Side-chain swaps in a nanobody designed against Na(+)-translocating NADH-quinone reductase subunit B

The target is a gammaproteobacterial protein annotated as Na(+)-translocating NADH-quinone reductase subunit B, and the sequence used may represent only one domain.

Target sequence: MPISLTHLKMQLKVEKVVFHSLDLSLYQVSAVVGGQELLVTDDDGKPLRDHSLHGLQKHFKAVRAESHVLRQQSAYDEMVGHNHSAADNTMEIPIAINPMV

The binder is a 126-residue nanobody (VHH), starting from: EVQLVESGGGLVQAGDSLRLSCTASGRTSGINAMAWFRQAPGKEREFVSVISLRGGVTDYADSVRGRFSISADSAKNTVYLQMNSLKPEDTAVYYCAVSVRRVVINVRLAKTYSHWGQGTQVTVSS

Backbone model:
Amino acid sequence: MPISLTHLKMQLKVEKVVFHSLDLSLYQVSAVVGGQELLVTDDDGKPLRDHSLHGLQKHFKAVRAESHVLRQQSAYDEMVGHNHSAADNTMEIPIAINPMV
Amino acid sequence: EVQLVESGGGLVQAGDSLRLSCTASGRTSGINAMAWFRQAPGKEREFVSVISLRGGVTDYADSVRGRFSISADSAKNTVYLQMNSLKPEDTAVYYCAVSVRRVVINVRLAKTYSHWGQGTQVTVSS
Repeated sequence: MPISLTHLKMQLKVEKVVFHSLDLSLYQVSAVVGGQELLVTDDDGKPLRDHSLHGLQKHFKAVRAESHVLRQQSAYDEMVGHNHSAADNTMEIPIAINPMV
Repeated sequence: EVQLVESGGGLVQAGDSLRLSCTASGRTSGINAMAWFRQAPGKEREFVSVISLRGGVTDYADSVRGRFSISADSAKNTVYLQMNSLKPEDTAVYYCAVSVRRVVINVRLAKTYSHWGQGTQVTVSS
């Protein structure tokens, strides 16, 4: 279930804002609210996307988030892990909540 | 233990304006959002507008966007609904509602709101 940025800004606490790198240097975003990860959209229900991670983060200035992370698949040799699930291969890299200098 | 009192309803002509007020009293310290809903005869209660008390973020039903404006005085635990360019289809009982929930995902749903006022009638004649 998605959540609009407008409604996300109304939350007293957002556990995590998760930035996803898509193909062609494009980013989209989800947020964890009440233990549930929700795709963040505009008021028309279209996913928020931007070619700049910093540009996308700016939209979240008014969102009371405990952390921002960039989520990507772990870059390690499969021979090390022999058996693993997709969840085990996911890596979240913390990024600064206030990206200005 | 939170009481909500609406005021400002009445009979007006199409095109007129009205301003509704809602004041919360009692155990108000946990109130996070204040909203207006309305219910026309024979219809389900529908979302009109909401304001978060922290940050002042607002949302509106599509049918009232651009005509209605919600504002709040957090110090007085009071929310206002300025209703301009009123139409006969705006005729309804208007209810004030508050949320004390820490997580408010679906702000447009009536079930999100824990405390409700008794309502004030707005009638818009042609």

The site on the target comprises helical residues T6, H7, K9 and M10, strand residues I3, V33, Q36 and L38, and loop residues Q11, L12, G34 and R64. Both chains are numbered sequentially, without an antibody numbering scheme. All structures and binding effects here are computed, not measured, and may be mistaken. Each candidate is made from, and compared with, the best design so far, called the incumbent. Swapped residues always belong to the binder.

The first candidate carries R54→I in CDR2. The starting design has no reliable modelled pose, so no contacts can be assigned to the arginine. The swap is predicted to be harmful and is dropped. The candidate cannot be placed reliably either, which leaves no structural explanation for the cost of trading a charged side chain for a branched hydrocarbon.

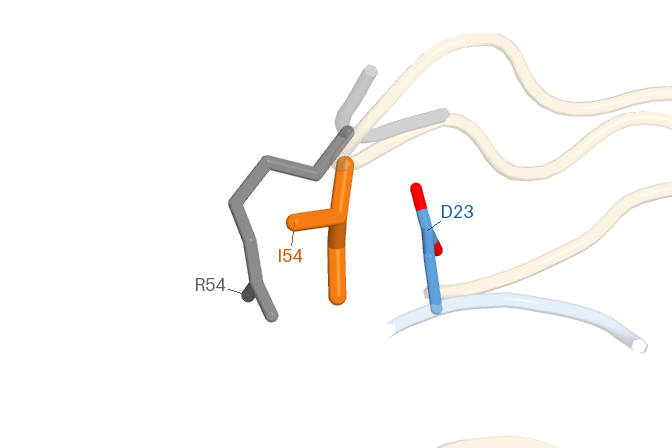
R54→I with target D23, the old binder superposed on the new pose, showing the old side chain in gray, the new in orange and the target in blue. Dashes in these pictures mark polar contacts in a single prediction; a bond that most other predictions lack is treated as absent in the text.

V103→T/V104→L changes neighboring valines in CDR3, again with no known contacts. The pair is predicted to be very helpful, and this candidate becomes the incumbent. A well-defined pose appears, in which T103 rests against target V33, while L104 packs on target M10 and makes a backbone hydrogen bond with target Q11. Leucine's longer reach plausibly suits the flexible, nonpolar methionine, although the two swaps cannot be credited separately.

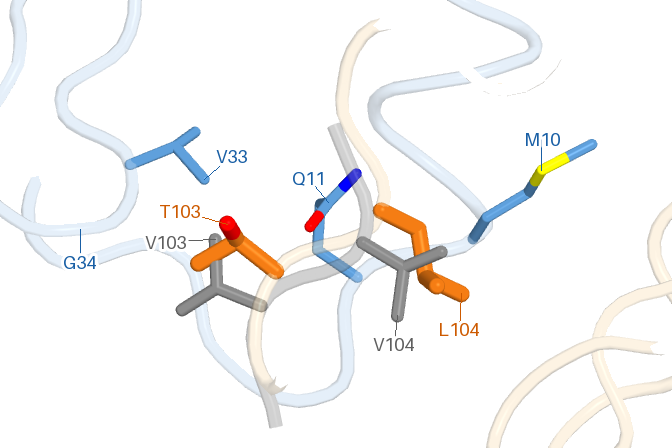
V103→T/V104→L with target M10, Q11, V33 and G34.

In CDR2, V57→L lengthens a side chain that lies against target K9 and M10. This is predicted to be very harmful, and valine stays. The model no longer settles on a pose. Since only one carbon is added and the branch point moves outward, the space beside the target helix seems sensitive to size and shape.

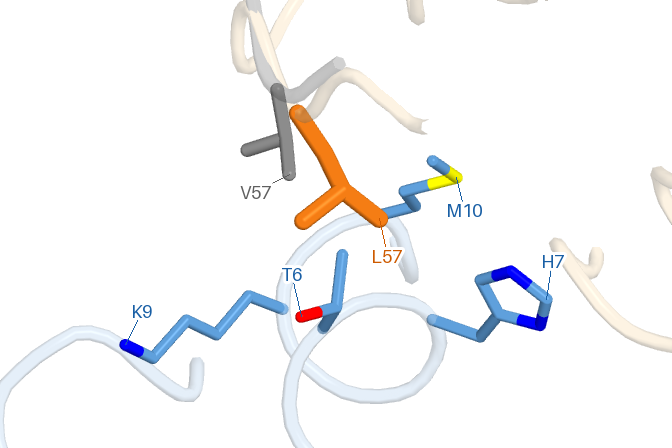
V57→L superposed on the earlier pose, with target T6, H7, K9 and M10.

R108→K exchanges one positive residue for another in CDR3, where the arginine only grazes target H7. The swap is predicted to be harmless but brings no real gain, so the incumbent keeps R108. Lysine does pack against H7, yet this contact apparently adds little.

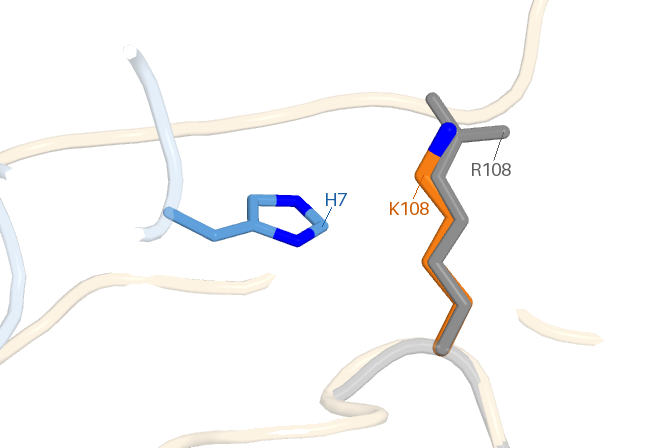
R108→K with target H7.

The next candidate, V57→I/D59→F, alters the valine on target K9 and M10 along with a CDR2 aspartate that contacts and hydrogen-bonds to target H7. Together the swaps are predicted to be strongly harmful and are discarded. No dependable pose remains. Phenylalanine cannot reproduce the aspartate's hydrogen bond, and both replacements add bulk beside the helix, so either could be responsible.

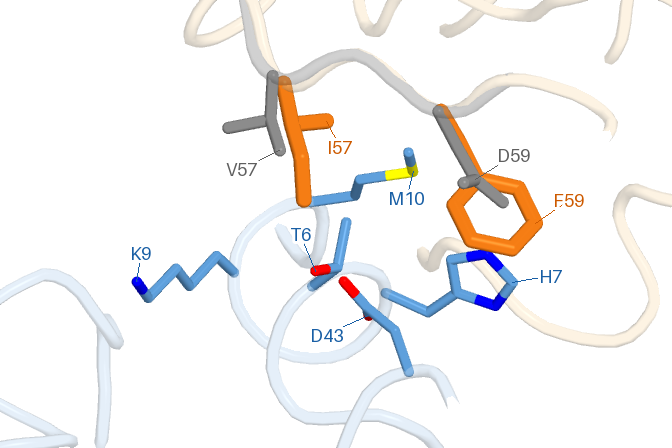
V57→I/D59→F superposed on the earlier pose, with target T6, H7, K9 and M10.

V57→I/T58→N/L104→F involves the same valine, a threonine that brushes target T6 and M10, and the leucine that meets target M10 and Q11. This combination is predicted to be very harmful, leaving the incumbent in place. The binding pose becomes uncertain. Enlarging two side chains that share M10 may crowd it, but no swap is tested alone.

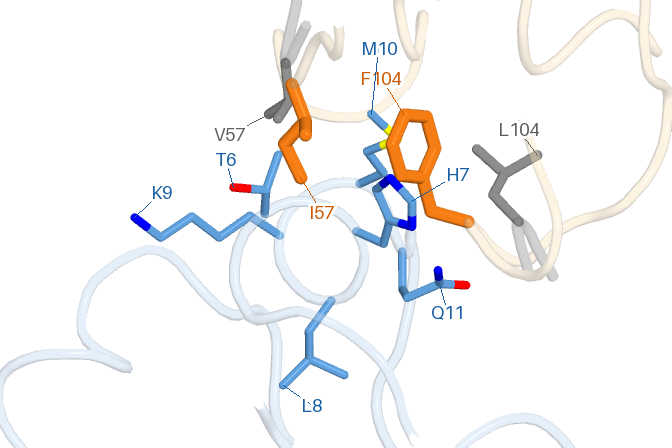
V57→I/L104→F superposed on the earlier pose, with target K9, M10 and Q11.

N32→S/R54→Y/I105→L spans all three CDRs. N32 makes glancing contact with target L12, R54 packs on that leucine, and I105 lies against target V33 and L38. The set is predicted to be helpful, and all three swaps pass into the new incumbent. S32 has no persistent contact and L105 retains only L38, whereas Y54 packs on target Q11 and L12 and forms a backbone hydrogen bond with target R64. Binder S52 also gains a hydrogen bond to the backbone of target M10. An uncharged aromatic ring plausibly suits a spot between a leucine and an arginine, though its contribution is not isolated.

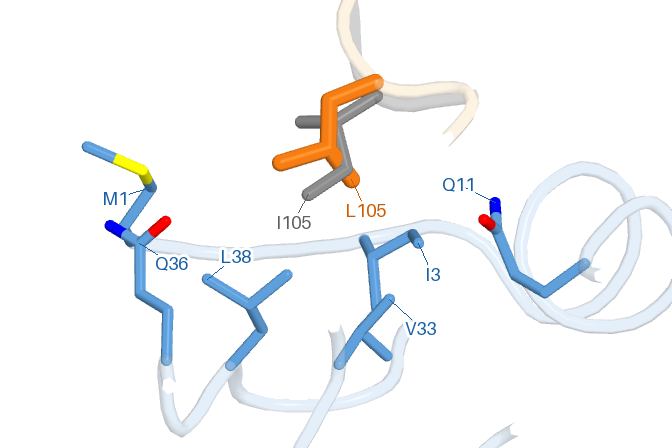
I105→L with target I3, V33, Q36 and L38.

V57→I/D59→E/L105→R changes the valine on target K9 and M10, the aspartate that touches target T6 and bonds to H7, and the leucine on target L38. The swaps are predicted to be severely harmful and are not kept. The binder can no longer be positioned with confidence. Glutamate preserves the charge but moves it outward, and arginine puts a charge beside a nonpolar residue. Either may add to any crowding from isoleucine.

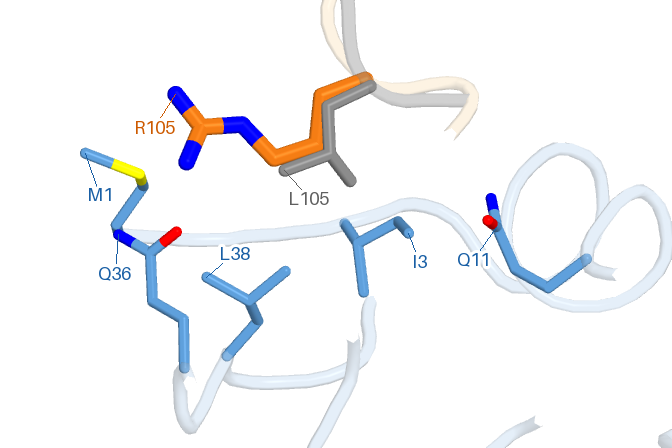
L105→R superposed on the earlier pose, with target I3, Q36 and L38.

In S52→Y/V57→F/L105→T, the serine being replaced touches target M10 and bonds to its backbone, the valine contacts target K9 and M10, and the leucine contacts target L38. The candidate is rejected, as the change is predicted to be very harmful. No clear pose emerges. Two aromatic rings probably demand more room than the small residues around M10 leave, and threonine offers L38 less nonpolar surface.

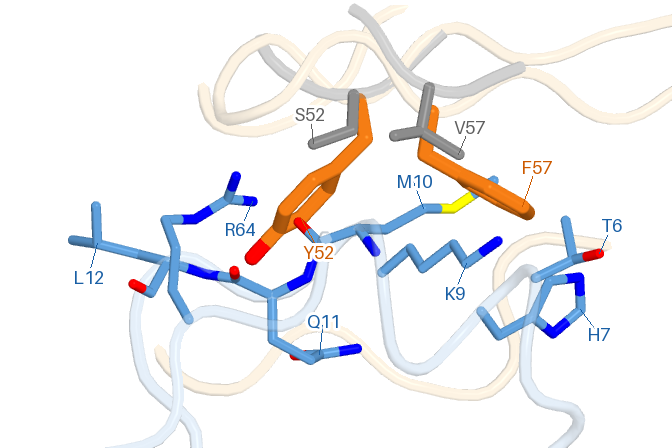
S52→Y/V57→F superposed on the earlier pose, with target K9, M10, Q11 and L12.

S52→R/Y54→H/L104→A replaces the serine bonded to target M10, the tyrosine engaging target Q11, L12 and R64, and the leucine on target M10 and Q11. This too is predicted to be strongly harmful, and the incumbent stands. With the pose unresolved, the cause is conjectural: arginine may not fit where serine approaches the target backbone, while alanine withdraws much of the cover over M10.

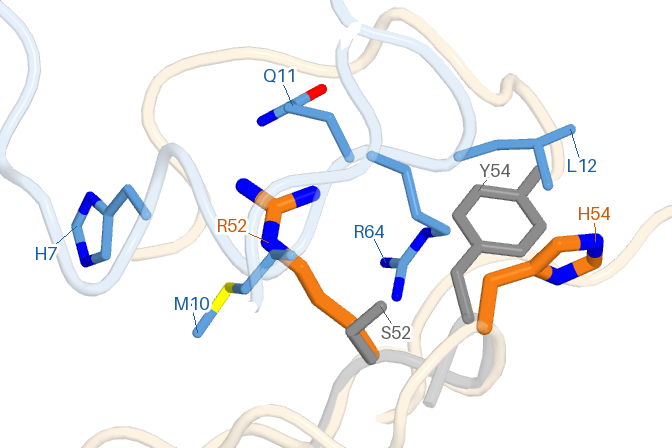
S52→R/Y54→H superposed on the earlier pose, with target M10, Q11, L12 and R64.

V57→Q/L104→V changes two nonpolar residues on target M10, which also contact target K9 and Q11, respectively. The pair is predicted to be very harmful and is set aside. The model again lacks a reliable pose. Glutamine is longer and more polar than valine, and position 104 returns to its shorter starting residue, so packing around the methionine may suffer at both points.

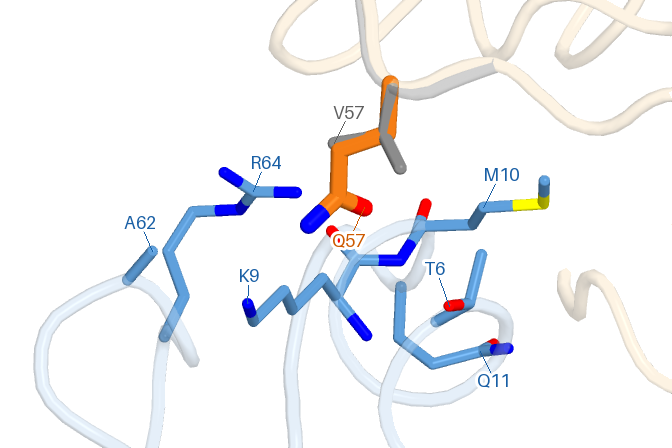
V57→Q superposed on the earlier pose, with target T6, K9, M10 and R64.

Y54→R/L104→V/V107→L restores two starting residues and enlarges a CDR3 valine. In the incumbent, Y54 engages target Q11, L12 and R64, L104 meets target M10 and Q11, and V107 packs on target H7 and M10. The swaps are predicted to be markedly harmful, and none is retained. No trustworthy pose is found. An earlier incumbent holds its pose with R54, which suggests that the CDR3 swaps contribute to this loss.

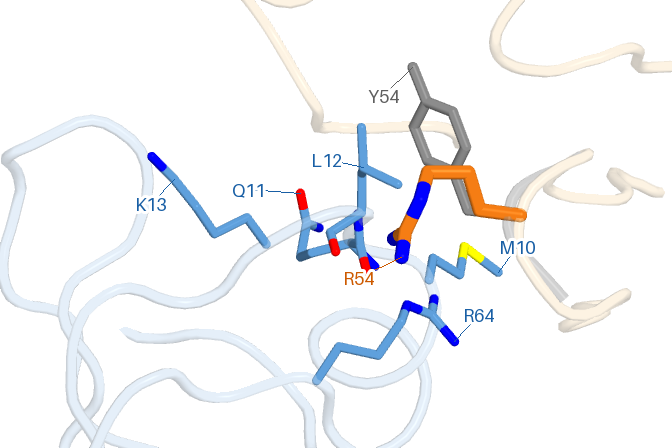
Y54→R superposed on the earlier pose, with target Q11, L12 and R64.

G55→T adds a side chain at a CDR2 position that only skims target R64. It is predicted to be helpful, and the candidate takes over as incumbent. T55 hydrogen-bonds to the backbone of target K9 and packs against target M10 and R64, although Y54 loses contact with target Q11 and V107 with target M10. The gain belongs to this single swap. Threonine probably fills space left empty by glycine while offering a hydroxyl to the backbone near the end of the helix.

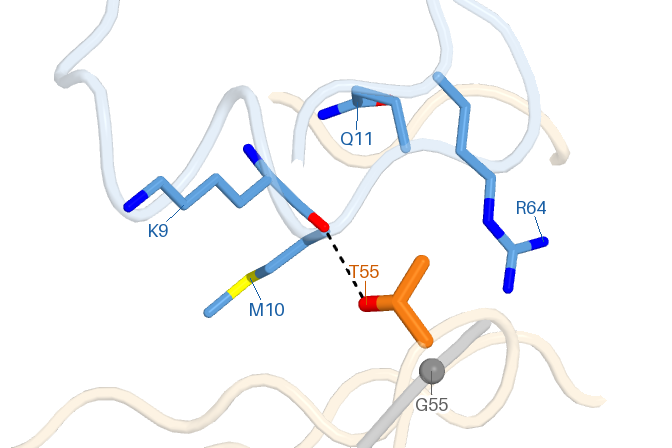
G55→T with target K9, M10, Q11 and R64.

S52→T/Y54→R alters the serine bonded to the backbone of target M10 and the tyrosine that packs on target L12 and bonds with target R64. The pair is predicted to be very harmful, so both incumbent residues remain. T52 still touches M10 and R54 still touches L12, but neither keeps its hydrogen bond. Binder T55 switches its bond from target K9 to M10, and V107 regains M10 as L104 loses it. The hydrogen bonds of CDR2 appear to depend on precise positioning, which these swaps disturb.

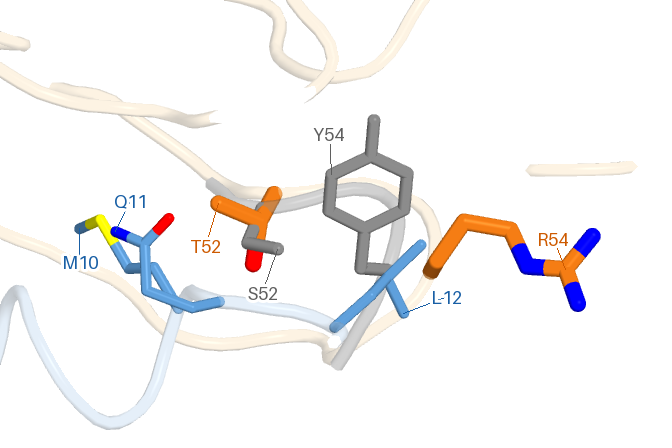
S52→T/Y54→R with target M10, Q11 and L12.

T55→I/V57→A/T103→N affects the threonine engaging target K9, M10 and R64, the valine on target K9 and M10, and the threonine on target V33. The changes are predicted to be strongly harmful and are dropped. I55 preserves the packing but has no hydroxyl for the bond to K9, A57 reaches only M10, and N103 stays on V33. Binder Y54 also loses its bond with R64. Releasing K9 at two positions is a likely cost, which a new contact between binder V50 and M10 does not offset.

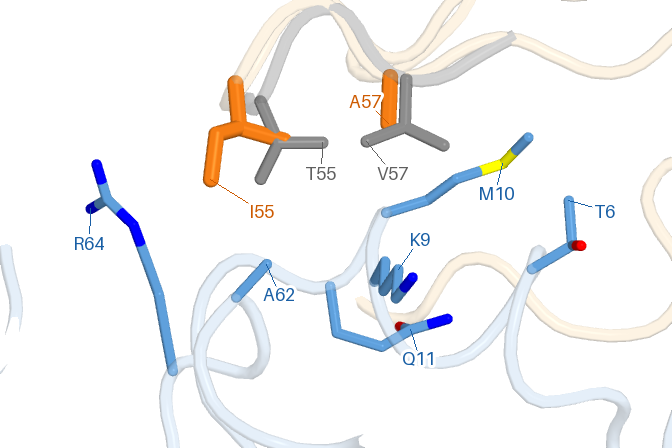
T55→I/V57→A with target K9, M10 and R64.

S52→H/V57→G enlarges the serine bonded to target M10 and removes the side chain that lies on target K9 and M10. This is predicted to be very harmful, and the incumbent is unchanged. H52 contacts M10 without the hydrogen bond, and G57 scarcely reaches it. Binder T55 again shifts its bond from K9 to M10, Y54 loses its bond with target R64, and L104 comes off M10. The interface seems to rearrange around too much bulk at one position and too little at the other.

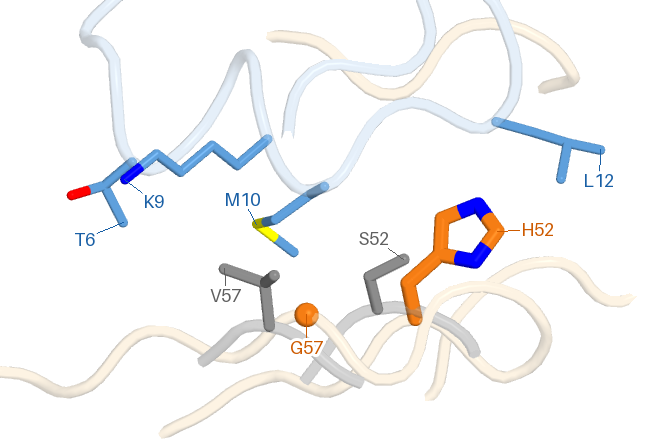
S52→H/V57→G with target T6, K9, M10 and L12.

D59→I/T103→V/L104→F puts nonpolar side chains in place of the aspartate on target T6 and H7, the threonine on target V33 and the leucine on target M10 and Q11. The set is predicted to be harmful and is not adopted. Several contacts nevertheless appear: I59 touches M10 as well as T6, V103 adds target G34, F104 packs on both M10 and Q11, and binder V107 gains a backbone hydrogen bond with H7. Losing the aspartate's bond to H7 may outweigh these additions, but the contacts do not settle the cause.

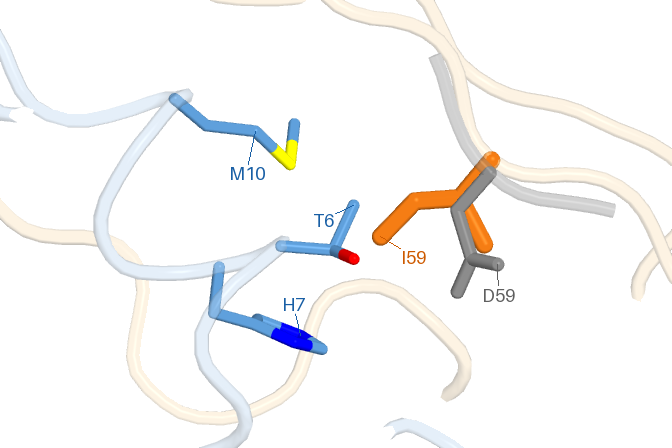
D59→I with target T6, H7 and M10.

Y54→E/T58→V replaces the tyrosine engaging target L12 and R64 and the threonine at the fringe of target T6 and M10. These swaps are predicted to be very harmful and are discarded. V58 remains marginal, while E54 touches L12 but loses the bond with R64 and forms no salt bridge to it. Binder T55 trades its bond to target K9 for one to M10, D59 leaves T6, and L104 leaves M10. The resemblance to S52→T/Y54→R suggests that the tyrosine helps position the loop, in a way that an opposite charge to R64 does not replace.

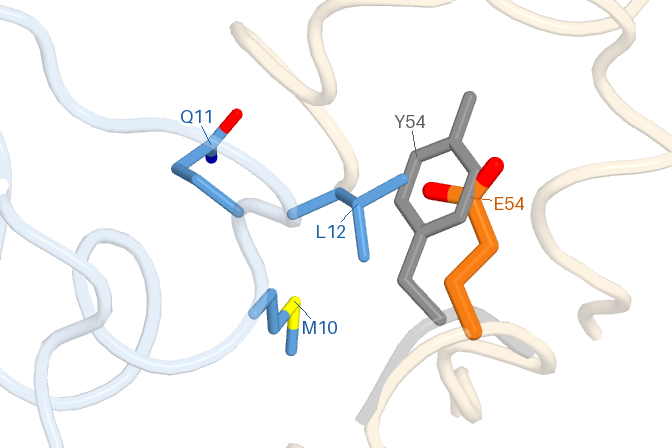
Y54→E with target M10, Q11 and L12.

Y54→R/T55→G/L104→I reverts the two CDR2 residues that engage target K9, M10, L12 and R64, and exchanges the leucine on target M10 and Q11 for its isomer. The combination is predicted to be strongly harmful, and the incumbent is kept. R54 packs on L12 and R64 but brings its positive charge close to that of R64, and G55 gives up the bond to K9. I104 keeps the backbone bond with Q11 but misses M10, and binder S52 loses its bond to M10. Repulsion and lost hydrogen bonds probably both contribute.

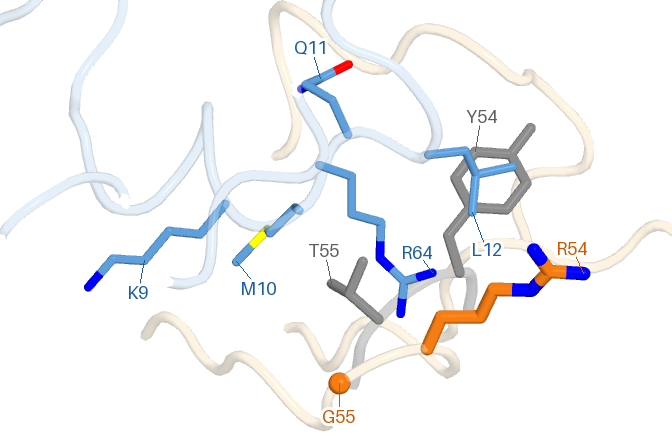
Y54→R/T55→G with target K9, M10, L12 and R64.

The best design overall is the G55→T candidate, which carries N32→S/R54→Y/G55→T/V103→T/V104→L/I105→L relative to the start. It has a confidently modelled interface and is predicted to bind far better than the starting nanobody.

Final sequence: EVQLVESGGGLVQAGDSLRLSCTASGRTSGISAMAWFRQAPGKEREFVSVISLYTGVTDYADSVRGRFSISADSAKNTVYLQMNSLKPEDTAVYYCAVSVRRTLLNVRLAKTYSHWGQGTQVTVSS

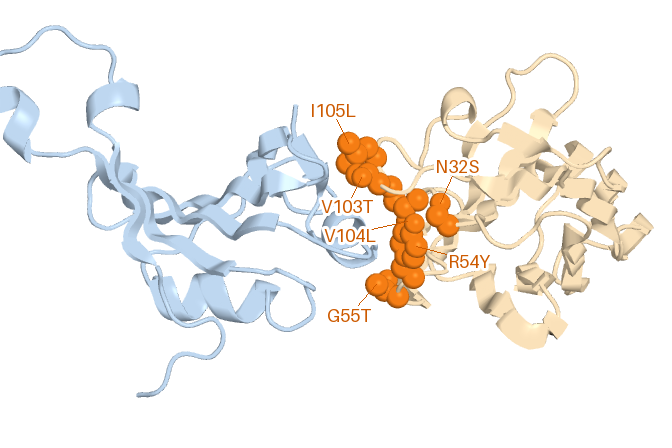
The final complex, with the target in pale blue, the binder in pale orange and side chains that differ from the start as orange spheres.

The predictions favor a binder that surrounds target M10 with closely fitted side chains and hydrogen-bonds to the nearby backbone. In CDR2, that means small hydroxyl residues at S52 and T55 for the backbones of target M10 and K9, a compact nonpolar V57 against both, aromatic Y54 by target L12 and R64, and the short carboxylate of D59 at target H7. In CDR3, the favored arrangement has L104 reaching target M10 and Q11, T103 on target V33 and V107 on target H7, while binder position 108 accepts arginine or lysine.

The predictions argue against making binder position 57 larger or smaller, adding bulk at 52, removing the hydroxyl at 55, placing either charge at 54, shortening 104, or trading hydrogen bonds for more nonpolar contact. Only G55→T and V57→L isolate a gain or loss at a modelled interface, so most of these preferences are inferred from combined swaps.